# An antibody Fv against a Treponema helix-turn-helix protein

Let us begin with the surface that the binder covered. On our target, a helix-turn-helix domain-containing protein from Treponema, it was a patch of helices and connecting loops that offered positively charged side chains, histidines, exposed backbone and a little hydrophobic surface.

Target sequence: MSFRENLKDELTFQDMTVKELANKTGISKHTIDHYLTTNGSQPQVELAVRIAKALNVTVEYLVLGKATSELSDQSKNRISTIKKIERLPENDFNFIERIVNNLEK

Starting Fv: VH: QITLKESGPTLVKPTQTLTLTCTVSGFSLTDYDVHWIRQPPGKALEWLGVIDDDGVKMYNAAFMSRLTITKDNSKNQVVLTMNNMDPVDTATYYCARGMESSSSAEYWGQGTLVTVSS VL: DIQMTQSPSSLSASVGDRVTITCKASQDVDFFLAWYQQKPGKAPKLLIYDATNRATGVPDRFSGSGYGTDFTFTISSLQPEDIATYFCQQSIMIPLTFGQGTKLEIK

Residues are numbered sequentially along each chain, not by an antibody scheme. Binder residues carry the label VH or VL, and unlabelled ones belong to the target. All structures and outcomes here were computed rather than measured, so real binding may differ. Each mutant was built on, and compared with, the best design so far, which I will call the reference.

## 1. VL p.Asp28Arg/p.Phe31Glu

We start in CDR-L1, where VL Asp28 lay against Gln44 and made a backbone hydrogen bond to it, while VL Phe31 rested on His34. Computed binding was essentially unchanged, and the starting design remained the reference.

The arginine kept the Gln44 contacts, and the glutamate traded packing for a hydrogen bond to His34. A backbone bond can survive a change of side chain, which may explain why the charge reversal was tolerated.

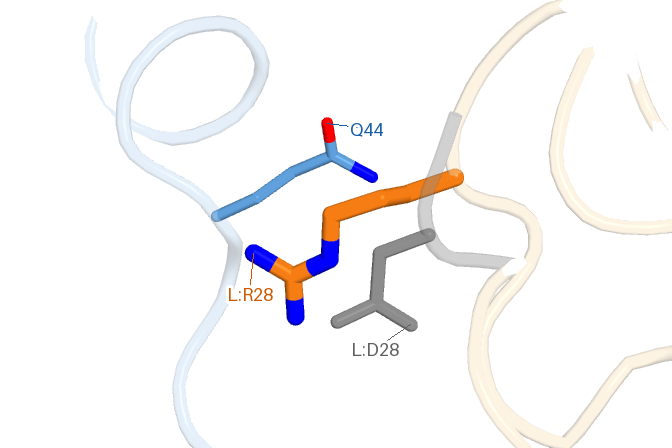
VL p.Asp28Arg beside Gln44, with the old side chain in gray, the new one in orange and the target in blue. Only one of the repeated predictions is pictured each time, with dashes for its possible hydrogen bonds; the text follows the consensus of the predictions, so the two can differ.

## 2. VH p.Val56Gly/p.Ser103Asp

VH Val56, in CDR-H2, leaned on Asn23, and VH Ser103, in CDR-H3, only grazed Ser28 and His30. The pair was predicted to improve binding and became the reference.

The glycine made no lasting contact, but the aspartate hydrogen-bonded to Ser28 and pressed against His30. VH Met58 reached Ala22, while VL Phe32 and VL Asp50 let go of His30. A carboxylate is a good partner for a serine hydroxyl, a plausible source of the gain, although neither substitution was tested alone.

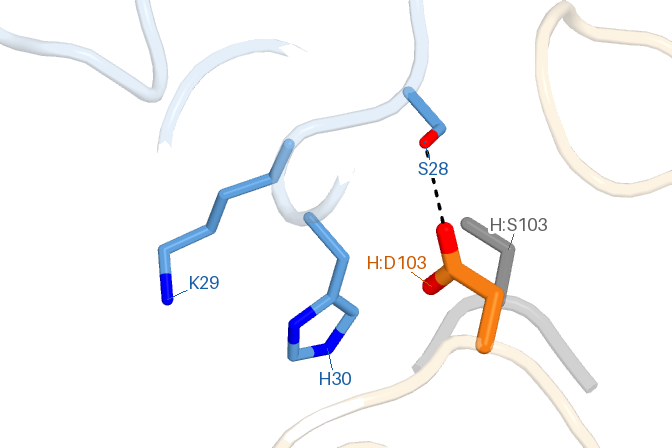
VH p.Ser103Asp with target Ser28, Lys29 and His30.

## 3. VH p.Asp52Glu

VH Asp52, in CDR-H2, formed a salt bridge with Lys19. What did an extra methylene do? Computed binding went down, and the aspartate stayed.

The glutamate still bridged to Lys19 and even packed against it, so the contacts did not explain the loss. Perhaps the longer chain fitted less comfortably in this acidic loop.

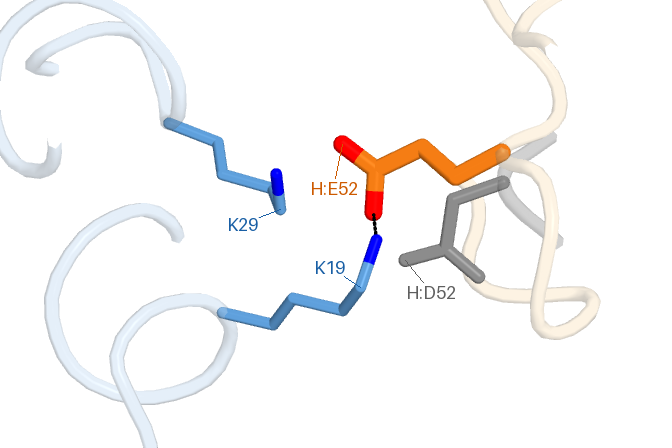
VH p.Asp52Glu with target Lys19 and Lys29.

## 4. VH p.Asp53Thr / VL p.Phe31Pro

In this reference, VH Asp53 of CDR-H2 had no persistent partner, and VL Phe31 lay on His34. Predicted binding held level, so neither substitution was kept.

Neither new residue engaged the target consistently. Together with mutant 1, this suggested that the ring at VL position 31 was dispensable.

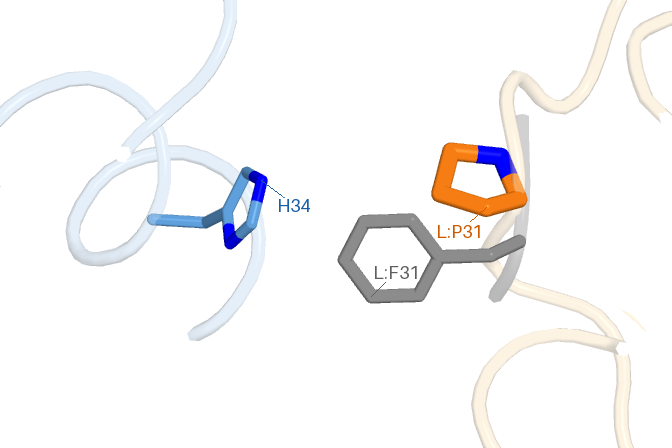
VL p.Phe31Pro with target His34.

## 5. VL p.Asp28Glu/p.Ile92Val

VL Asp28 still held Gln44. VL Ile92, in CDR-L3, paired its backbone with that of Ser28, made a backbone hydrogen bond to Thr31 and touched Leu47. The mutant was predicted to bind about as well as the reference, which stood.

The glutamate kept only the packing on Gln44. The valine retained the Ser28 bond and nestled against Thr31 and Leu47, though the Thr31 bond disappeared, as did that from VL Ser91 to Ser28. A smaller branched side chain apparently sufficed.

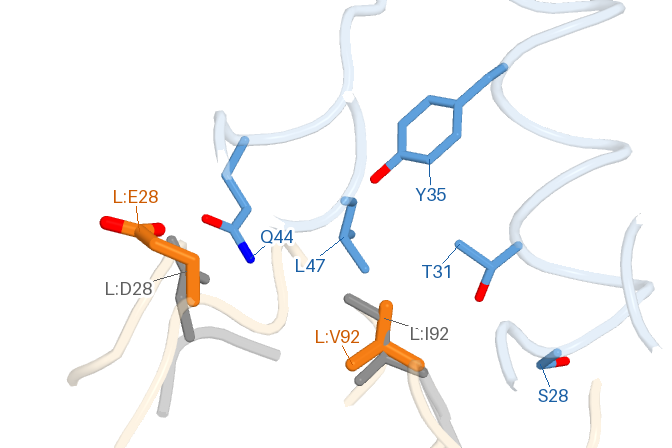
VL p.Asp28Glu/p.Ile92Val among target Ser28, Thr31, Tyr35, Gln44 and Leu47.

## 6. VH p.Glu100Trp

VH Glu100, in CDR-H3, merely brushed His30. The tryptophan mutant was a poorer predicted binder and was set aside.

The indole made equally little contact, so the contacts offered no explanation. Losing a negative charge near a basic surface, or crowding the loop, might have been responsible.

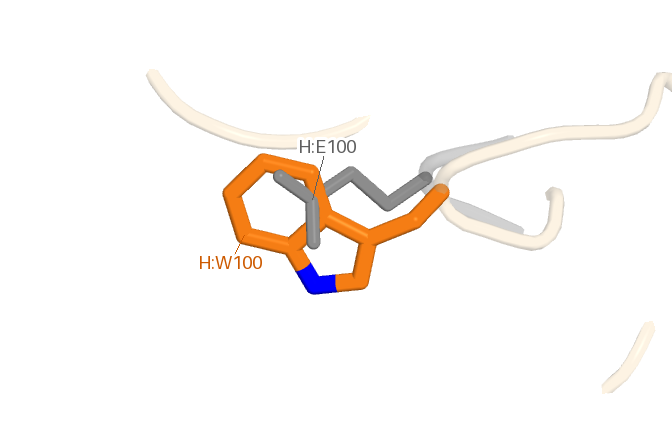
VH p.Glu100Trp, with no target residue near enough to draw.

## 7. VL p.Ile92Ala

Now back to VL Ile92, with its backbone bonds to Ser28 and Thr31 and its packing against Leu47. Alanine was predicted to impair binding, and isoleucine was retained.

At this position only the Ser28 bond survived. New contacts from VH Asp52 to Lys29 and from VL Met93 to Ile27 did not make up the difference. Since valine had been tolerated, the site probably needed enough hydrophobic bulk to reach Leu47.

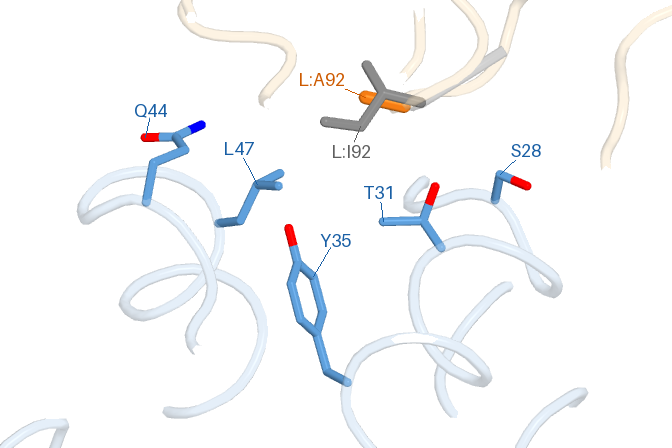
VL p.Ile92Ala with target Ser28, Thr31, Tyr35, Gln44 and Leu47.

## 8. VL p.Ile94Phe

Further along CDR-L3, VL Ile94 sat against Gly26, their backbones hydrogen-bonded. Phenylalanine brought a predicted gain and was carried forward.

The backbone bond held, and the packing shifted to Ser28. VH Asp33, in CDR-H1, gained a salt bridge with Lys29, while VH Met58 left Ala22 and VL Ser91 lost its Ser28 bond. A flat ring may have suited this target loop better than a branched chain.

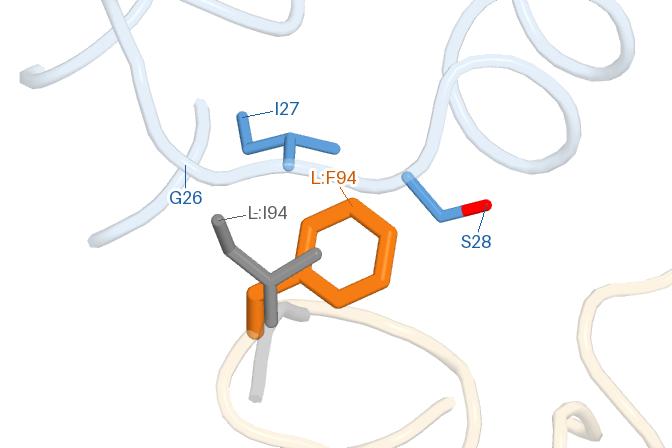
VL p.Ile94Phe beside target Gly26, Ile27 and Ser28.

## 9. VH p.Ser101Ile/p.Ser102Glu

Both of these CDR-H3 serines lay at the fringe of His30. Computed binding went down sharply, and the serines stayed.

The isoleucine made a backbone hydrogen bond to His30 and the glutamate packed against it, so added contact accompanied a large loss. Larger side chains may have strained the loop, but I cannot apportion the blame between them.

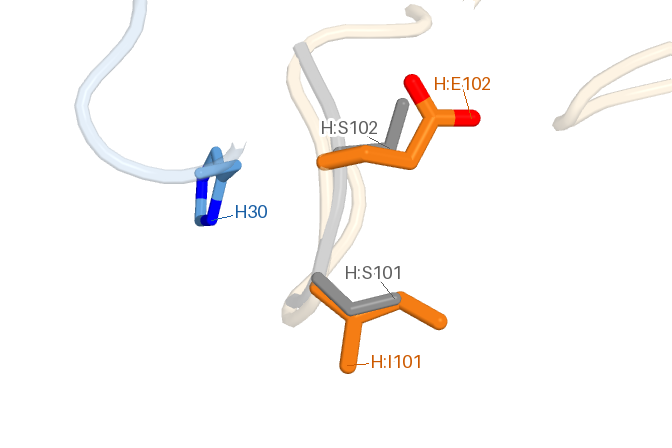
VH p.Ser101Ile/p.Ser102Glu with target His30.

## 10. VH p.Asp54Met/p.Glu100His

VH Asp54, in CDR-H2, was salt-bridged to Lys19, whereas VH Glu100 hardly met His30. This mutant was predicted to bind far more weakly and was dropped.

The methionine scarcely reached Lys19, and the bridge from VH Asp33 to Lys29 vanished, although the histidine gained a backbone bond to His30 and VH Asp52 settled against Lys19. Removing two acids probably weakened the attraction to the target's lysines, and either substitution could have contributed.

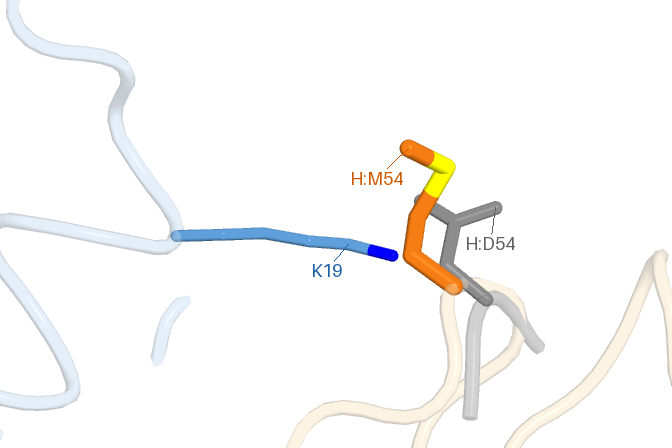
VH p.Asp54Met with target Lys19.

## 11. VL p.Asp30Glu

VL Asp30, in CDR-L1, hydrogen-bonded to Tyr35. With glutamate, computed binding went up, giving us a new reference.

The glutamate kept that bond, lay along Tyr35 and Gln44, and hydrogen-bonded to the Gln44 backbone. Elsewhere, VH Asp52 bridged to Lys19, VH Asp53 bridged to Lys29, and VL Met93 met Gly26. Extra reach was the likely advantage. Notice that the same exchange had brought a predicted loss at VH position 52: a conservative substitution depends on its surroundings.

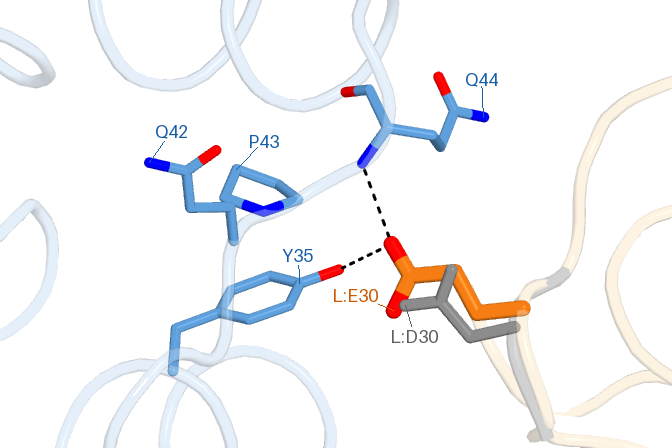
VL p.Asp30Glu with target Tyr35, Gln42, Pro43 and Gln44.

## 12. VL p.Ser91Glu

VL Ser91, in CDR-L3, now only skimmed Ser28 and Thr31. Glutamate left predicted binding much the same and was not adopted.

It remained just as peripheral, which probably accounted for the tolerance. VH Asp53 lost its bridge to Lys29 at no evident cost.

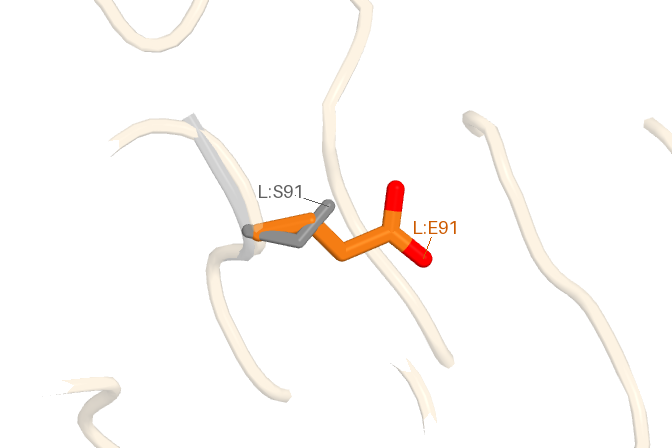
VL p.Ser91Glu, with no target residue within drawing distance.

## 13. VL p.Met93Ile/p.Phe94His

In CDR-L3, VL Met93 touched Gly26 and Arg50, while VL Phe94 bonded to the Gly26 backbone and covered Ser28. There was no appreciable change in computed binding, and the reference stood.

The isoleucine packed against Ile27 and Leu47 instead. The histidine kept the backbone bond but lost the Ser28 contact. New hydrophobic packing may have offset what was lost, or another flat ring may have served nearly as well.

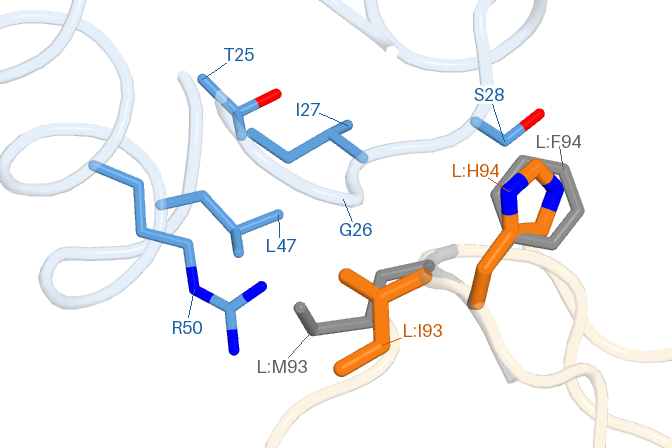
VL p.Met93Ile/p.Phe94His with target Thr25 through Ser28, Leu47 and Arg50.

## 14. VH p.Asp54Arg

Here VH Asp54, the salt-bridge partner of Lys19, was changed alone. The result was a large predicted loss, and the aspartate remained.

The arginine found no stable partner, and VH Asp33 parted from Lys29, though VL Met93 gained Leu47. Placing a positive charge near Lys19 most likely turned attraction into repulsion.

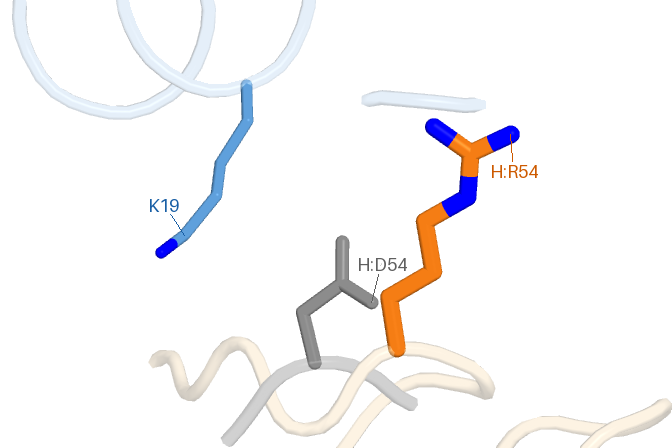
VH p.Asp54Arg with target Lys19.

## 15. VH p.Asp54Gln/p.Ser102Leu

In the reference, VH Asp54 paired with Lys19, and VH Ser102 made only glancing contact with His30. This mutant was a much poorer predicted binder and was discarded.

The glutamine hydrogen-bonded to Lys19 and lay against it. The leucine, VH Ser101 and VL Phe32 engaged His30, but VH Asp103 stopped packing there, and VH Asp33 and VH Asp53 lost Lys29. A neutral hydrogen bond may have been a poor replacement for a salt bridge, although the leucine could also have disturbed CDR-H3.

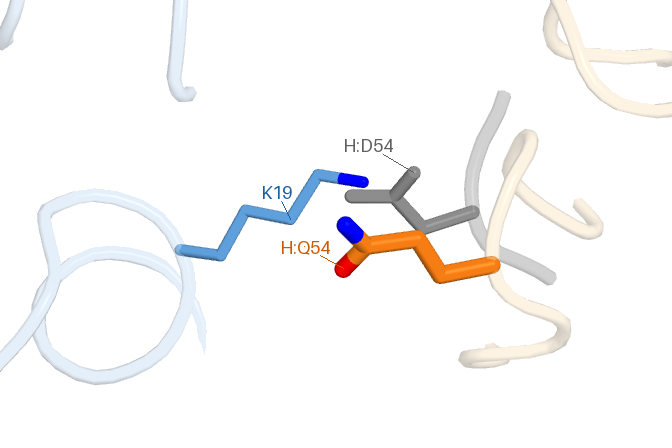
VH p.Asp54Gln with target Lys19.

## 16. VL p.Glu30Asp/p.Ser91Ile

VL Glu30 spanned Tyr35 and Gln44, while VL Ser91 sat at the margin of Ser28 and Thr31. The pair was predicted to impair binding and was not kept.

The aspartate held only the Tyr35 bond, and the isoleucine stayed marginal. VH Asp52 lost its Lys19 bridge, and VL Met93 left Gly26. This largely mirrored mutant 11, making the shorter acid the likelier cause.

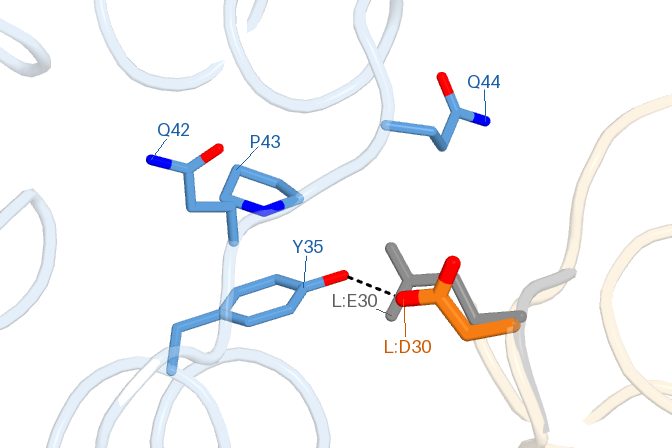
VL p.Glu30Asp with target Tyr35, Gln42, Pro43 and Gln44.

## 17. VH p.Ser101Asn/p.Ser102Glu

VH Ser101 and VH Ser102 were still only faintly in touch with His30. The mutant was predicted to bind more weakly, leaving the reference in place.

The asparagine made a backbone bond to His30, which the glutamate hardly reached. VH Asp54 added packing against Lys19, and VL Ser91 a backbone bond to Thr31. None of this explained the loss. As in mutant 9, which shared the glutamate, the loop may have preferred small residues.

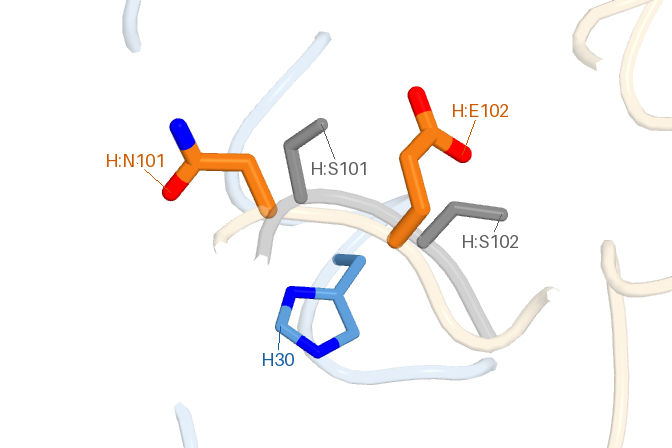
VH p.Ser101Asn/p.Ser102Glu with target His30.

## What the predictions favored

The best design overall was mutant 11, a far better predicted binder than the start. It carried VH p.Val56Gly/p.Ser103Asp and VL p.Asp30Glu/p.Ile94Phe.

Final Fv: VH: QITLKESGPTLVKPTQTLTLTCTVSGFSLTDYDVHWIRQPPGKALEWLGVIDDDGGKMYNAAFMSRLTITKDNSKNQVVLTMNNMDPVDTATYYCARGMESSDSAEYWGQGTLVTVSS VL: DIQMTQSPSSLSASVGDRVTITCKASQDVEFFLAWYQQKPGKAPKLLIYDATNRATGVPDRFSGSGYGTDFTFTISSLQPEDIATYFCQQSIMFPLTFGQGTKLEIK

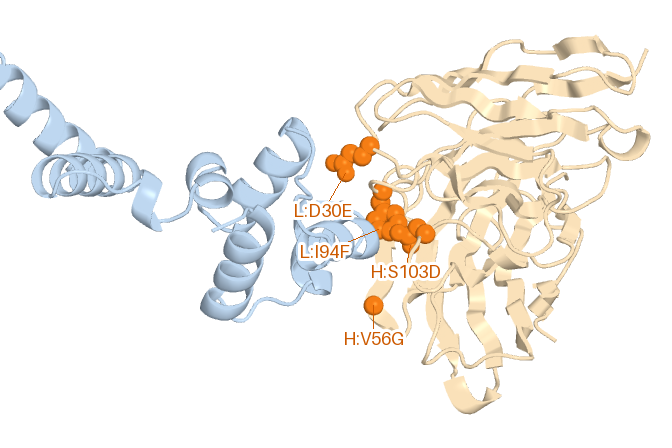
The whole final complex, with the target in pale blue, the binder in pale orange and side chains that differ from the start as orange spheres.

So what did this target want? On the VH side, the predictions favored aspartates at positions 33, 52, 53 and 54, facing Lys19 and Lys29. The evidence was strongest for VH Asp54, whereas VH Asp53 appeared replaceable. They also favored VH Asp103 against Ser28 and His30, in company with VH Gly56.

On the VL side, they favored the reach of glutamate at position 30 toward Tyr35 and Gln44, a branched hydrophobic residue at 92 against Leu47, and an aromatic ring at 94, with the CDR-L3 backbone bonded to Gly26 and Ser28. VL positions 28, 31, 91 and 93 appeared more forgiving.

The things to avoid, by these predictions, were losing the acid at VH 54, lengthening it at VH 52, shortening it at VL 30, trimming VL 92 to alanine, putting tryptophan at VH 100, and enlarging the serines at VH 101 and 102 together.